The target was a BON domain-containing protein from Planctomycetota.

Target sequence: MDLRIQDRASKQIAECVERLVRSRTGGRIRNLKVEVTNREIILSGRTTTYYDKQLATHAALAALEDFSLTNEIEVC

Starting antibody Fv, with its heavy chain (HC) and light chain (LC) each numbered sequentially: VH: EVQLVESGAEVKKPGSSVKVSCKASGGTYDIDRISWVRQAPGQGLEWMGRILVILDIARYAQKFQGRVTITADESTSTAYMELSSLRSEDTAVYYCARTIVTEEGGIRQYWGQGTTVTVSS VL: QSALTQPASVSGSLGQSVTISCTGTSSNIGYLGFVSWYQQHPGKAPNLMIYDTDKQPGVSNRFSGSKSGNTASLTISGLQAEDEADYYCSSLDRSREWVFGGGTKLTVL

Backbone model:
């Protein structure tokens, strides 16, 4: 049993999710950060539309639907 | 180029277990997810569960919780699904499916040929 | 009993368009709107055609997906003989399980 995601695996997953989010949102999320810890994905950054925030959610879930997702991307 | 080869057909008695293998070849991708889906004769598709290989984390459909175990062996690129306490209604074709995320940020899914499991009393 | 409701069959003539509906609930399609479509020819494994918004390689532009509320639709335009198959929708539900529709048999007349 693994109580924590290995640092290397977490980094690989975060980079993969980031790439998928950037692709789906056309790079419109500024300062996008993806954190992956212990079966949780946390998205942060800034964008101008709720549509792009929703696309980011869908992209993260497409990569890792098993994880809890917290989307903290600000719409401003 | 990506291929999934499942183990051969099985005939089992009620109350026994079956373990189906799914060997993946071709392609290297950031995240591998191996899912198991079954289809009883003349029926639709039924999701059984999935393993996220890089983290060795499996999730099972509630219907199968307690009877199914999904594992993976990265050294041989093989995933396994074991279903215990078999009943006649478990007679079905069992498919494995591999879902990956490409470098371009796309989702691709590849299916094995299916393994027929017959449970007969 | 399938979690997602599809018509048992649909038919269309060569060159026409057909739409296959897939109706769920607020706990699946209405939850995240995460819907996938599969094609299955007789005796073959299912093929993923559309995964949420990603169309698989080799899937014709004649196939398109849409969704609104608790309902998703697959539209096939310019029907060809090889489109005759079973079609399944699938969605990720609140419990993070993939649930399937009962399937729709498409007959090309």

All structures and effects described here are predictions from a structural model, plausible but untested by experiment.

## Design 1: LC L32T

The replacement LC L32T, in CDR-L1, was neither favored nor disfavored by the calculation. Leucine had rested against target L61 and made a backbone hydrogen bond to target H58, whereas the shorter threonine only grazed H58. Those contacts apparently contributed little. The starting sequence remained the parent, the best design so far and the basis for the next.

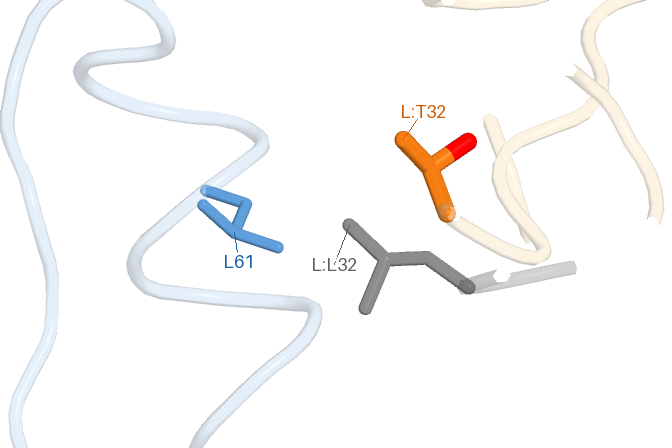
LC L32T beside target L61, with the old side chain in gray, the new one in orange and the target in blue. Only one of the repeated predictions is pictured each time, with dashes for its possible hydrogen bonds; the discussion ignores those that don't recur across predictions.

## Design 2: HC T102Y

The calculation was indifferent to HC T102Y in CDR-H3, and it was not kept. Threonine had only brushed target R19, and tyrosine found no lasting partner. Among the changes elsewhere, LC Y51 gained a hydrogen bond to target E65 and LC D52 lost its salt bridge to target R24, with no net benefit.

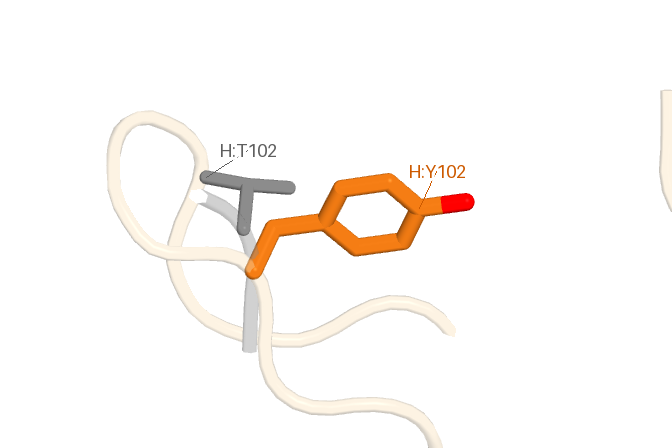
HC T102Y, with no target residue near enough to be drawn.

## Design 3: HC E104Y

HC E104Y, further along CDR-H3, came out level with the parent and was set aside. Glutamate and tyrosine each made only glancing contact with target S23. At such a peripheral position, exchanging a charge for an aromatic ring probably had little to act on.

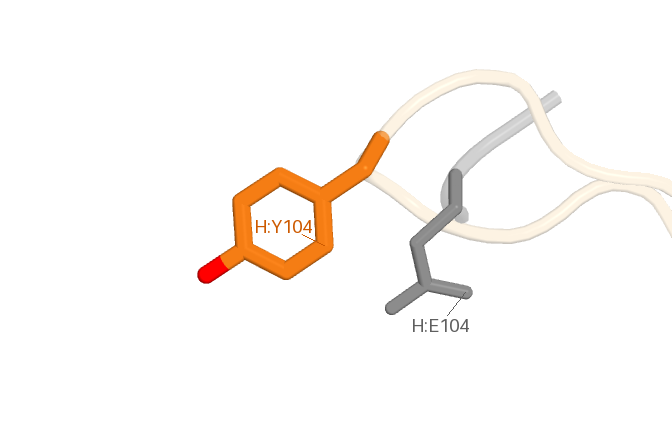
HC E104Y, shown without target residues because none lies close enough.

## Design 4: LC G33A

Adding a methyl group to CDR-L1 through LC G33A made no appreciable difference, so glycine stayed. Both residues sat just within reach of target H58. Elsewhere, HC R59 came near target R39, bringing two positive charges together without an evident penalty.

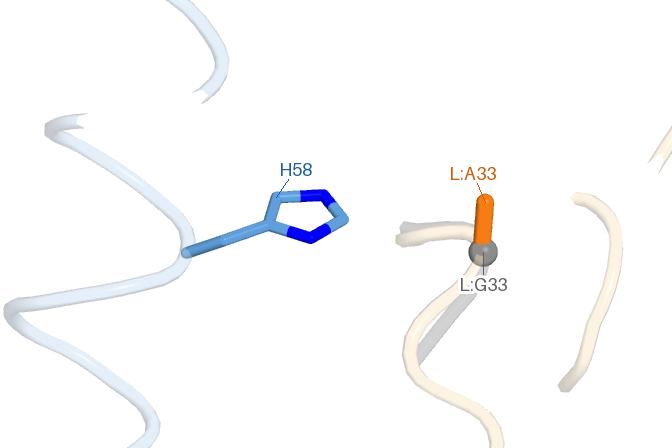
LC G33A next to target H58.

## Design 5: HC E103W

HC E103W, in CDR-H3, was neutral in the calculation and was not carried forward. Glutamate had made a backbone hydrogen bond to target R19. Tryptophan instead lay against that arginine, a common pairing for an aromatic ring, while HC R33 gained packing with target E65. One set of contacts seemed to be worth about as much as the other.

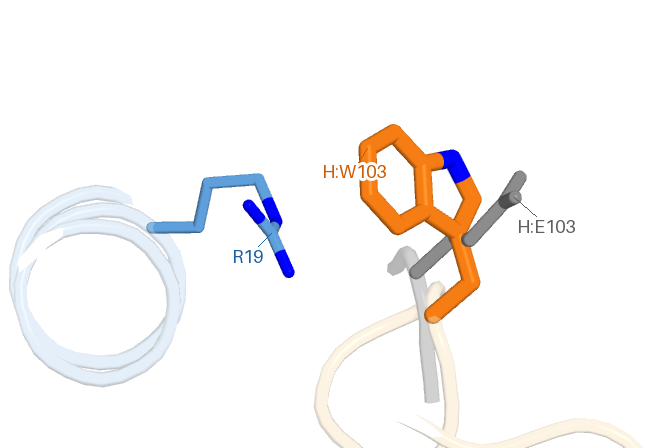
HC E103W alongside target R19.

## Design 6: LC Y31G and LC F34L

Two CDR-L1 replacements, LC Y31G and LC F34L, were together favored by the calculation, and this design became the parent. LC position 31 had no persistent target contact before or after. At LC position 34, phenylalanine had packed against target L61 and A62, while leucine settled against H58 and L61 on the same helix. Nearby, LC L32 lost its packing with target L61.

The smaller, branched side chain may have fitted the helix better, or glycine may have let the loop relax. Because the replacements came together, neither could be credited alone.

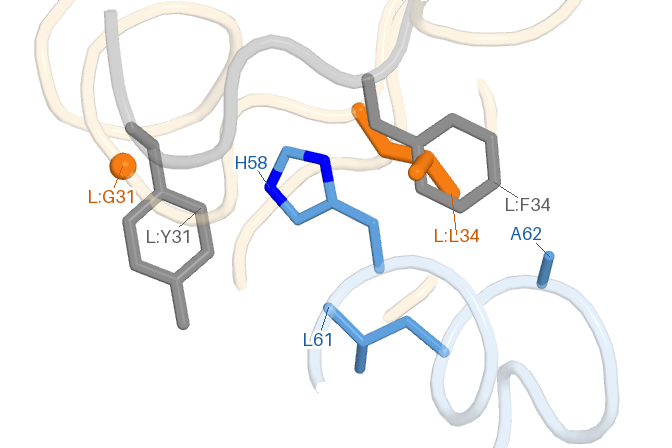
LC F34L and LC Y31G with target H58, L61 and A62.

## Design 7: LC D52K

The charge reversal LC D52K, in CDR-L2, was strongly disfavored by the calculation and was dropped. Aspartate had both packed against target H58 and hydrogen-bonded to it, but lysine held no stable contact. A backbone hydrogen bond between HC T102 and target R19 also disappeared.

This patch included target R24, the aspartate's salt-bridge partner in the starting design. A long, positive side chain was probably a poor match for a histidine and an arginine, both of which can donate hydrogen bonds to a carboxylate.

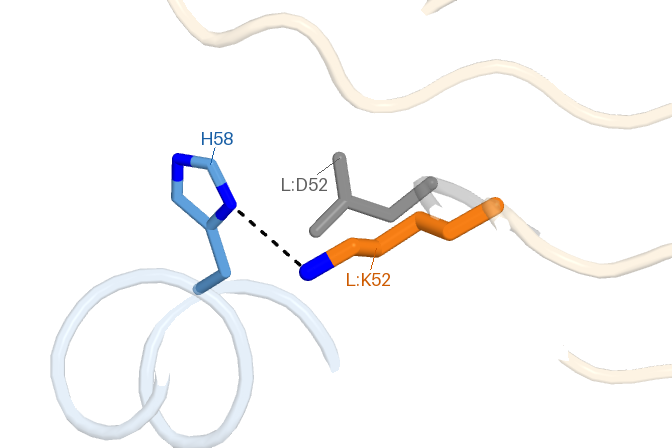
LC D52K near target H58.

## Design 8: HC I54T

With HC I54T in CDR-H2, the calculation showed no preference, and the parent was retained. Isoleucine had covered A9, Q12 and I13 on a target helix, while threonine scarcely reached I13. HC T102 also lost its backbone bond to target R19. Gains elsewhere may have compensated: LC L32 returned to target L61, and LC T53 formed a hydrogen bond to target R24.

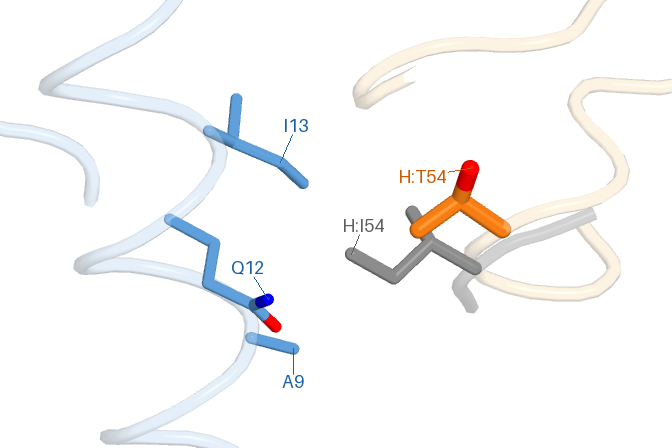
HC I54T facing target A9, Q12 and I13.

## Design 9: HC D30P

The calculation favored HC D30P, in CDR-H1, and the replacement joined the parent. Aspartate had formed a salt bridge with target R19, whereas proline leaned on target Q12. HC I57 gained packing against target F67, although HC I54 lost Q12 and HC T102 lost its backbone bond to R19.

An exposed salt bridge often yields little, since both charges are already well solvated by water. Proline restricts the backbone and offers a small nonpolar surface, which may have suited the loop as it stood in this parent.

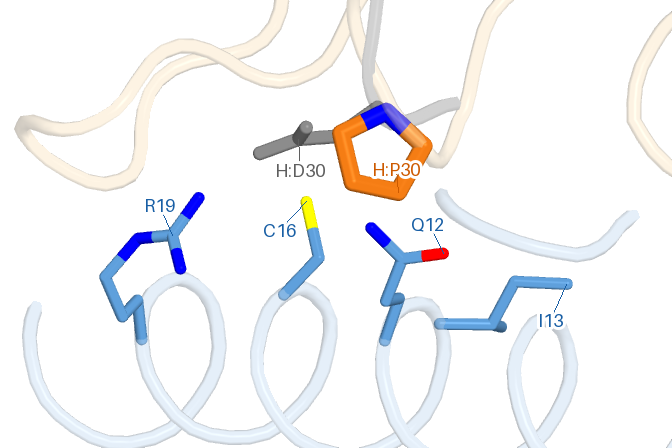
HC D30P with target Q12, I13, C16 and R19.

## Design 10: HC R50S and HC G106Y

Combining HC R50S in CDR-H2 with HC G106Y in CDR-H3 gave a design on a par with the parent, and neither was kept. Arginine had formed salt bridges to target E65 and D66, while serine only skimmed E65. The new tyrosine lay at the fringe of target L20 and S23, adding little to glycine's faint contact with L20.

HC R33 gained a salt bridge to target D66 as HC R59 lost one, and gave up its own bond to the backbone of target A62. The arginines around this acidic loop may have been partly redundant, though the paired replacement left that uncertain.

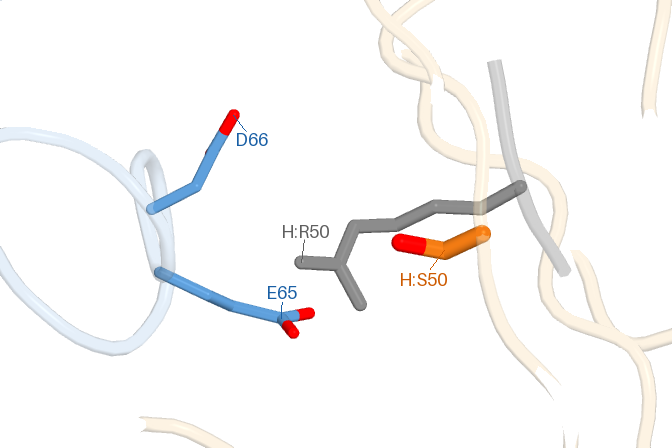
HC R50S opposite target E65 and D66.

## Design 11: HC P30H

HC P30H was disfavored by the calculation, so proline stayed in CDR-H1. Histidine still packed against target Q12, but HC I31 lost its contact with target A63 and HC I57 lost target F67. Since the direct partner was unchanged, the cost plausibly came from how the surrounding loops sat on the target.

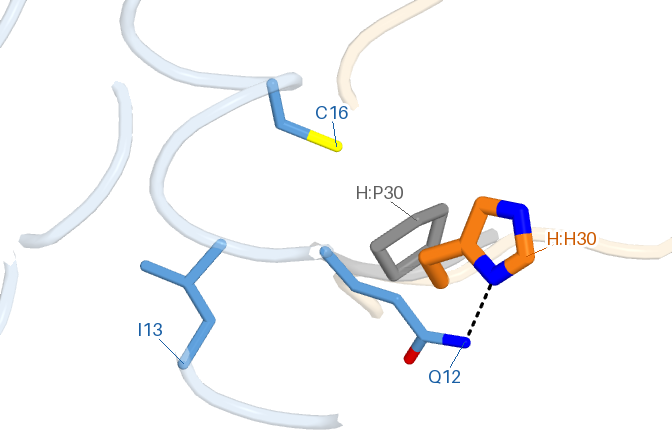
HC P30H beside target Q12, I13 and C16.

## Design 12: HC E103Q

Removing a CDR-H3 charge with HC E103Q was neither favored nor disfavored, and the parent stood. The backbone hydrogen bond to target R19 survived, so it evidently did not need the negative charge. Extra hydrogen bonds involving backbone atoms, between HC T102 and target R19 and between LC Y51 and target A62, brought no clear advantage.

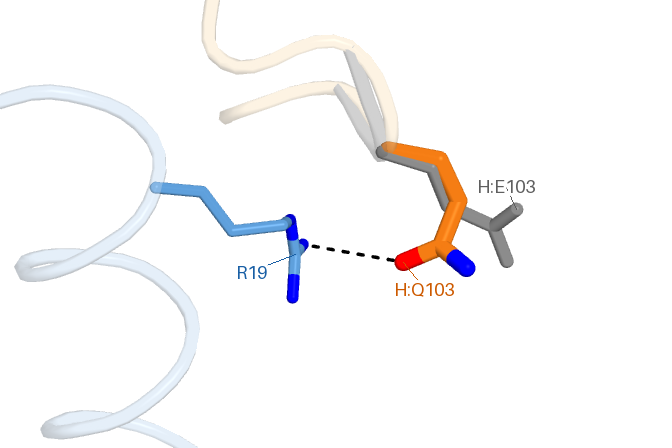
HC E103Q with target R19.

## Design 13: HC L55G

HC L55G removed a whole side chain from CDR-H2, yet left the calculation essentially unmoved and was not adopted. Leucine had nestled against target I13 and F67, while glycine had only a marginal contact with target I5. LC Y51 gained a hydrogen bond to the backbone of target A62, but the contacts did not readily explain why the lost hydrophobic packing cost so little.

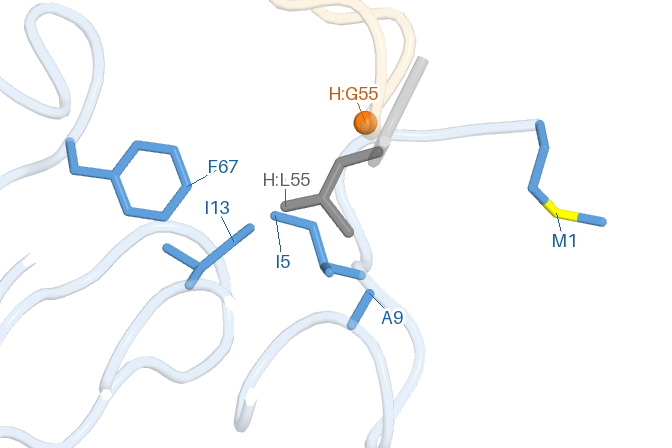
HC L55G among target M1, I5, A9, I13 and F67.

## Design 14: HC P30Q

The calculation disfavored HC P30Q, and the parent kept its proline. Glutamine packed against target C16 in place of Q12. HC L52 gained target L64 and HC V101 gained target A63, but HC I31 again lost A63 and HC I57 again lost target F67. These were the same losses seen with histidine, suggesting that proline helped position other residues in this parent.

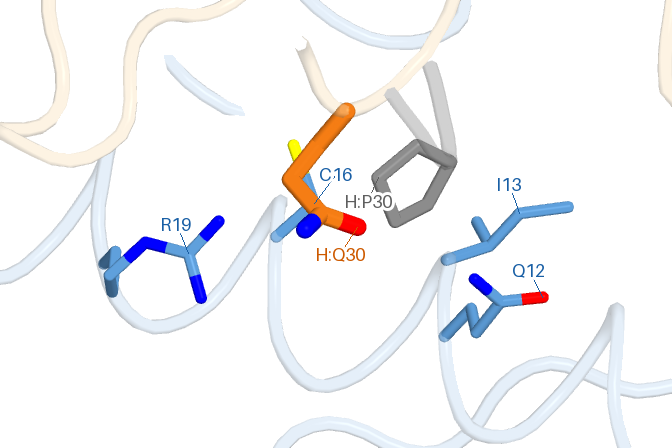
HC P30Q near target Q12, I13, C16 and R19.

## Design 15: HC V101I and LC Y51R

HC V101I in CDR-H3 and LC Y51R in the framework were jointly neutral, and both were left behind. The larger isoleucine reached target L20 and A63, where valine had touched C16. Arginine lacked tyrosine's hydrogen bond to target E65 and, despite the complementary charge, only grazed E65 and A62. HC I57 also lost target F67. The two replacements may have offset each other, or each may have mattered little.

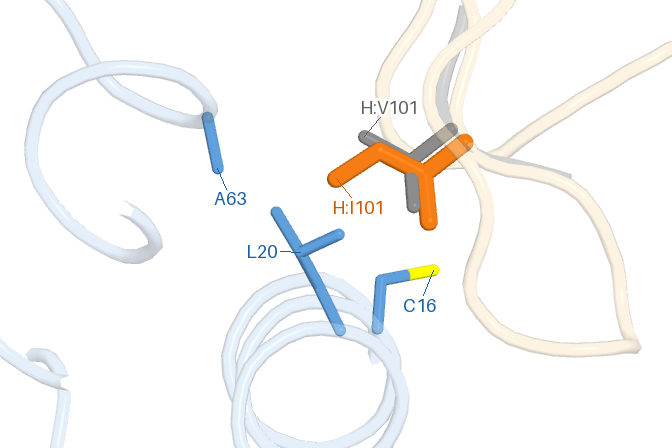
HC V101I with target C16, L20 and A63.

## Design 16: HC I107K and LC D52N

Together, HC I107K in CDR-H3 and LC D52N in CDR-L2 were heavily disfavored by the calculation and were discarded. Isoleucine had packed against target L20 and A62. Lysine instead lay against target A63, bonded to the A62 backbone and formed a salt bridge with E65. Asparagine kept neither aspartate's salt bridge to target R24 nor its hydrogen bond and packing with H58.

The antibody also shifted on the target, rearranging contacts in CDR-H1 and CDR-H2. Placing a charge on a nonpolar patch and removing one from a complementary patch could both have hurt. Their shares could not be separated, although the result echoed LC D52K.

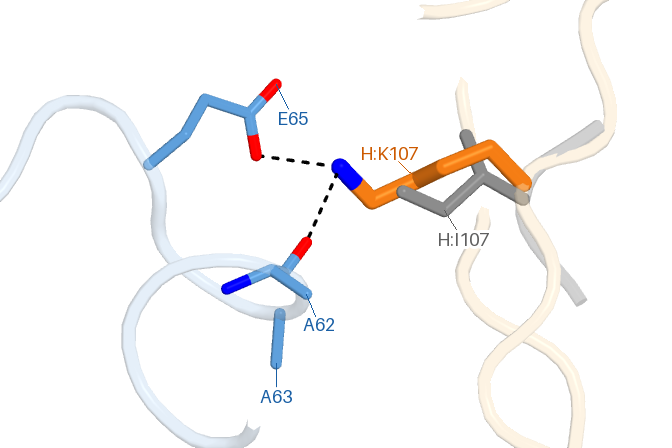
HC I107K with target A62, A63 and E65, the old binder superimposed on the new pose.

## Design 17: HC R33Y

HC R33Y, in CDR-H1, was favored by the calculation and gave a new parent. Arginine had hydrogen-bonded to the backbone of target A62 and A63 and formed a salt bridge with E65. Tyrosine packed against target L64 and E65, and made hydrogen bonds to the backbone of E65 and D66 and to the D66 side chain. HC V101 and LC Y51 gained contacts with target A63 and A62, respectively, while HC R59 lost its packing with D66.

Tyrosine probably suited this loop because its ring could cover nonpolar atoms while its hydroxyl met polar ones. HC R50 and HC R59 were still there to balance the acidic residues.

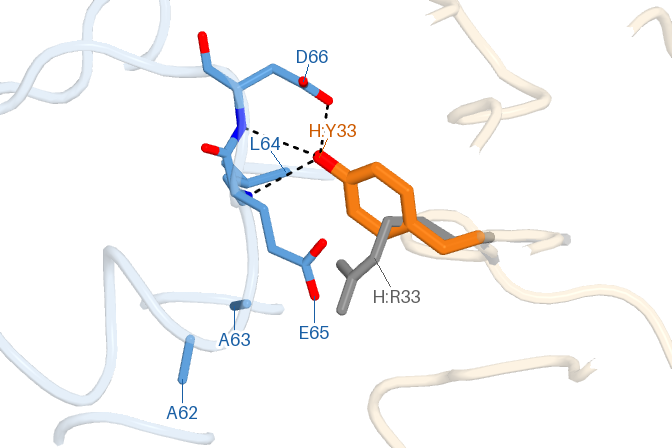
HC R33Y against target A62, A63, L64, E65 and D66.

## Design 18: HC P30D

Restoring the original aspartate with HC P30D made no clear difference to the calculation, so proline was retained. In this parent, proline touched target Q12 and C16. Aspartate kept only Q12 and did not recover its earlier salt bridge to R19. Proline's advantage over aspartate thus seemed to depend on context, fading once HC Y33 was present.

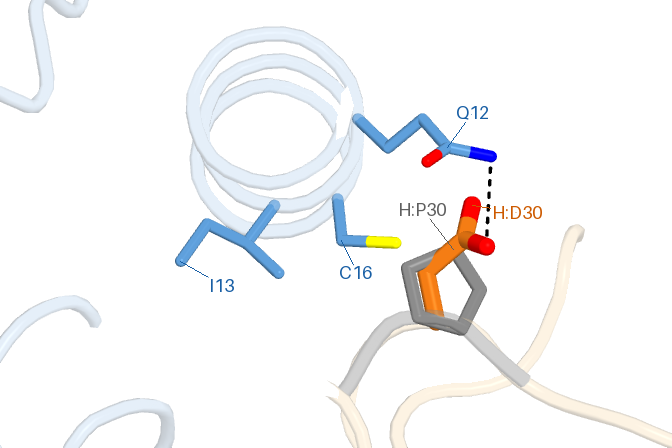
HC P30D beside target Q12, I13 and C16.

## The best design and what the target wants

Design 17 was the best overall, strongly favored by the calculation over the start. It carried LC Y31G, LC F34L, HC D30P and HC R33Y, and its interface was predicted with confidence.

Final sequence: VH: EVQLVESGAEVKKPGSSVKVSCKASGGTYPIDYISWVRQAPGQGLEWMGRILVILDIARYAQKFQGRVTITADESTSTAYMELSSLRSEDTAVYYCARTIVTEEGGIRQYWGQGTTVTVSS VL: QSALTQPASVSGSLGQSVTISCTGTSSNIGGLGLVSWYQQHPGKAPNLMIYDTDKQPGVSNRFSGSKSGNTASLTISGLQAEDEADYYCSSLDRSREWVFGGGTKLTVL

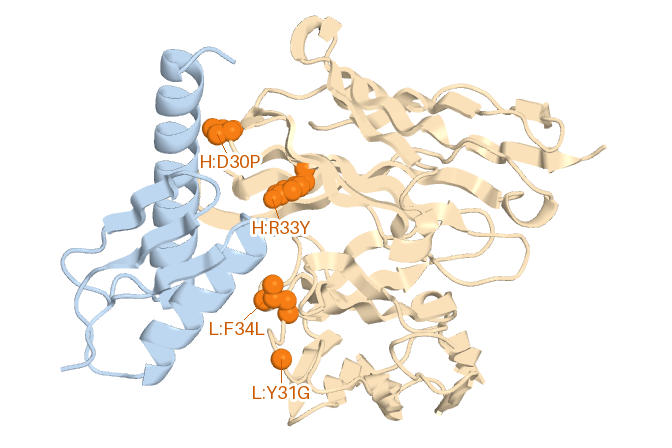
The whole final complex, with the target in pale blue, the binder in pale orange and side chains that differ from the start as orange spheres.

The predictions favored a binder that matched three patches. Beside target H58 and R24, they called for a short, acidic side chain at LC position 52, as both of the most disfavored designs lacked that aspartate. At the target loop from L64 to F67, they preferred tyrosine to arginine at HC position 33. Around it, HC R50 and HC R59 supplied salt bridges, and LC Y51, LC R96 and LC W98 supplied hydrogen bonds.

Across the target helices, the favored surface was largely aliphatic. HC I31, HC V101 and HC I107 covered target I13, C16, L20, A62 and A63. LC L34, favored in combination with LC G31, lay against target H58, L61 and A62. Proline was the most dependable choice at HC position 30, although aspartate matched it alongside HC Y33.

The replacements tried at HC positions 54, 55 and 102 to 104, and at LC positions 32 and 33, were tolerated without gain. The predictions argued against histidine or glutamine at HC position 30, and most strongly against lysine at LC position 52 or the pairing of HC I107K with LC D52N.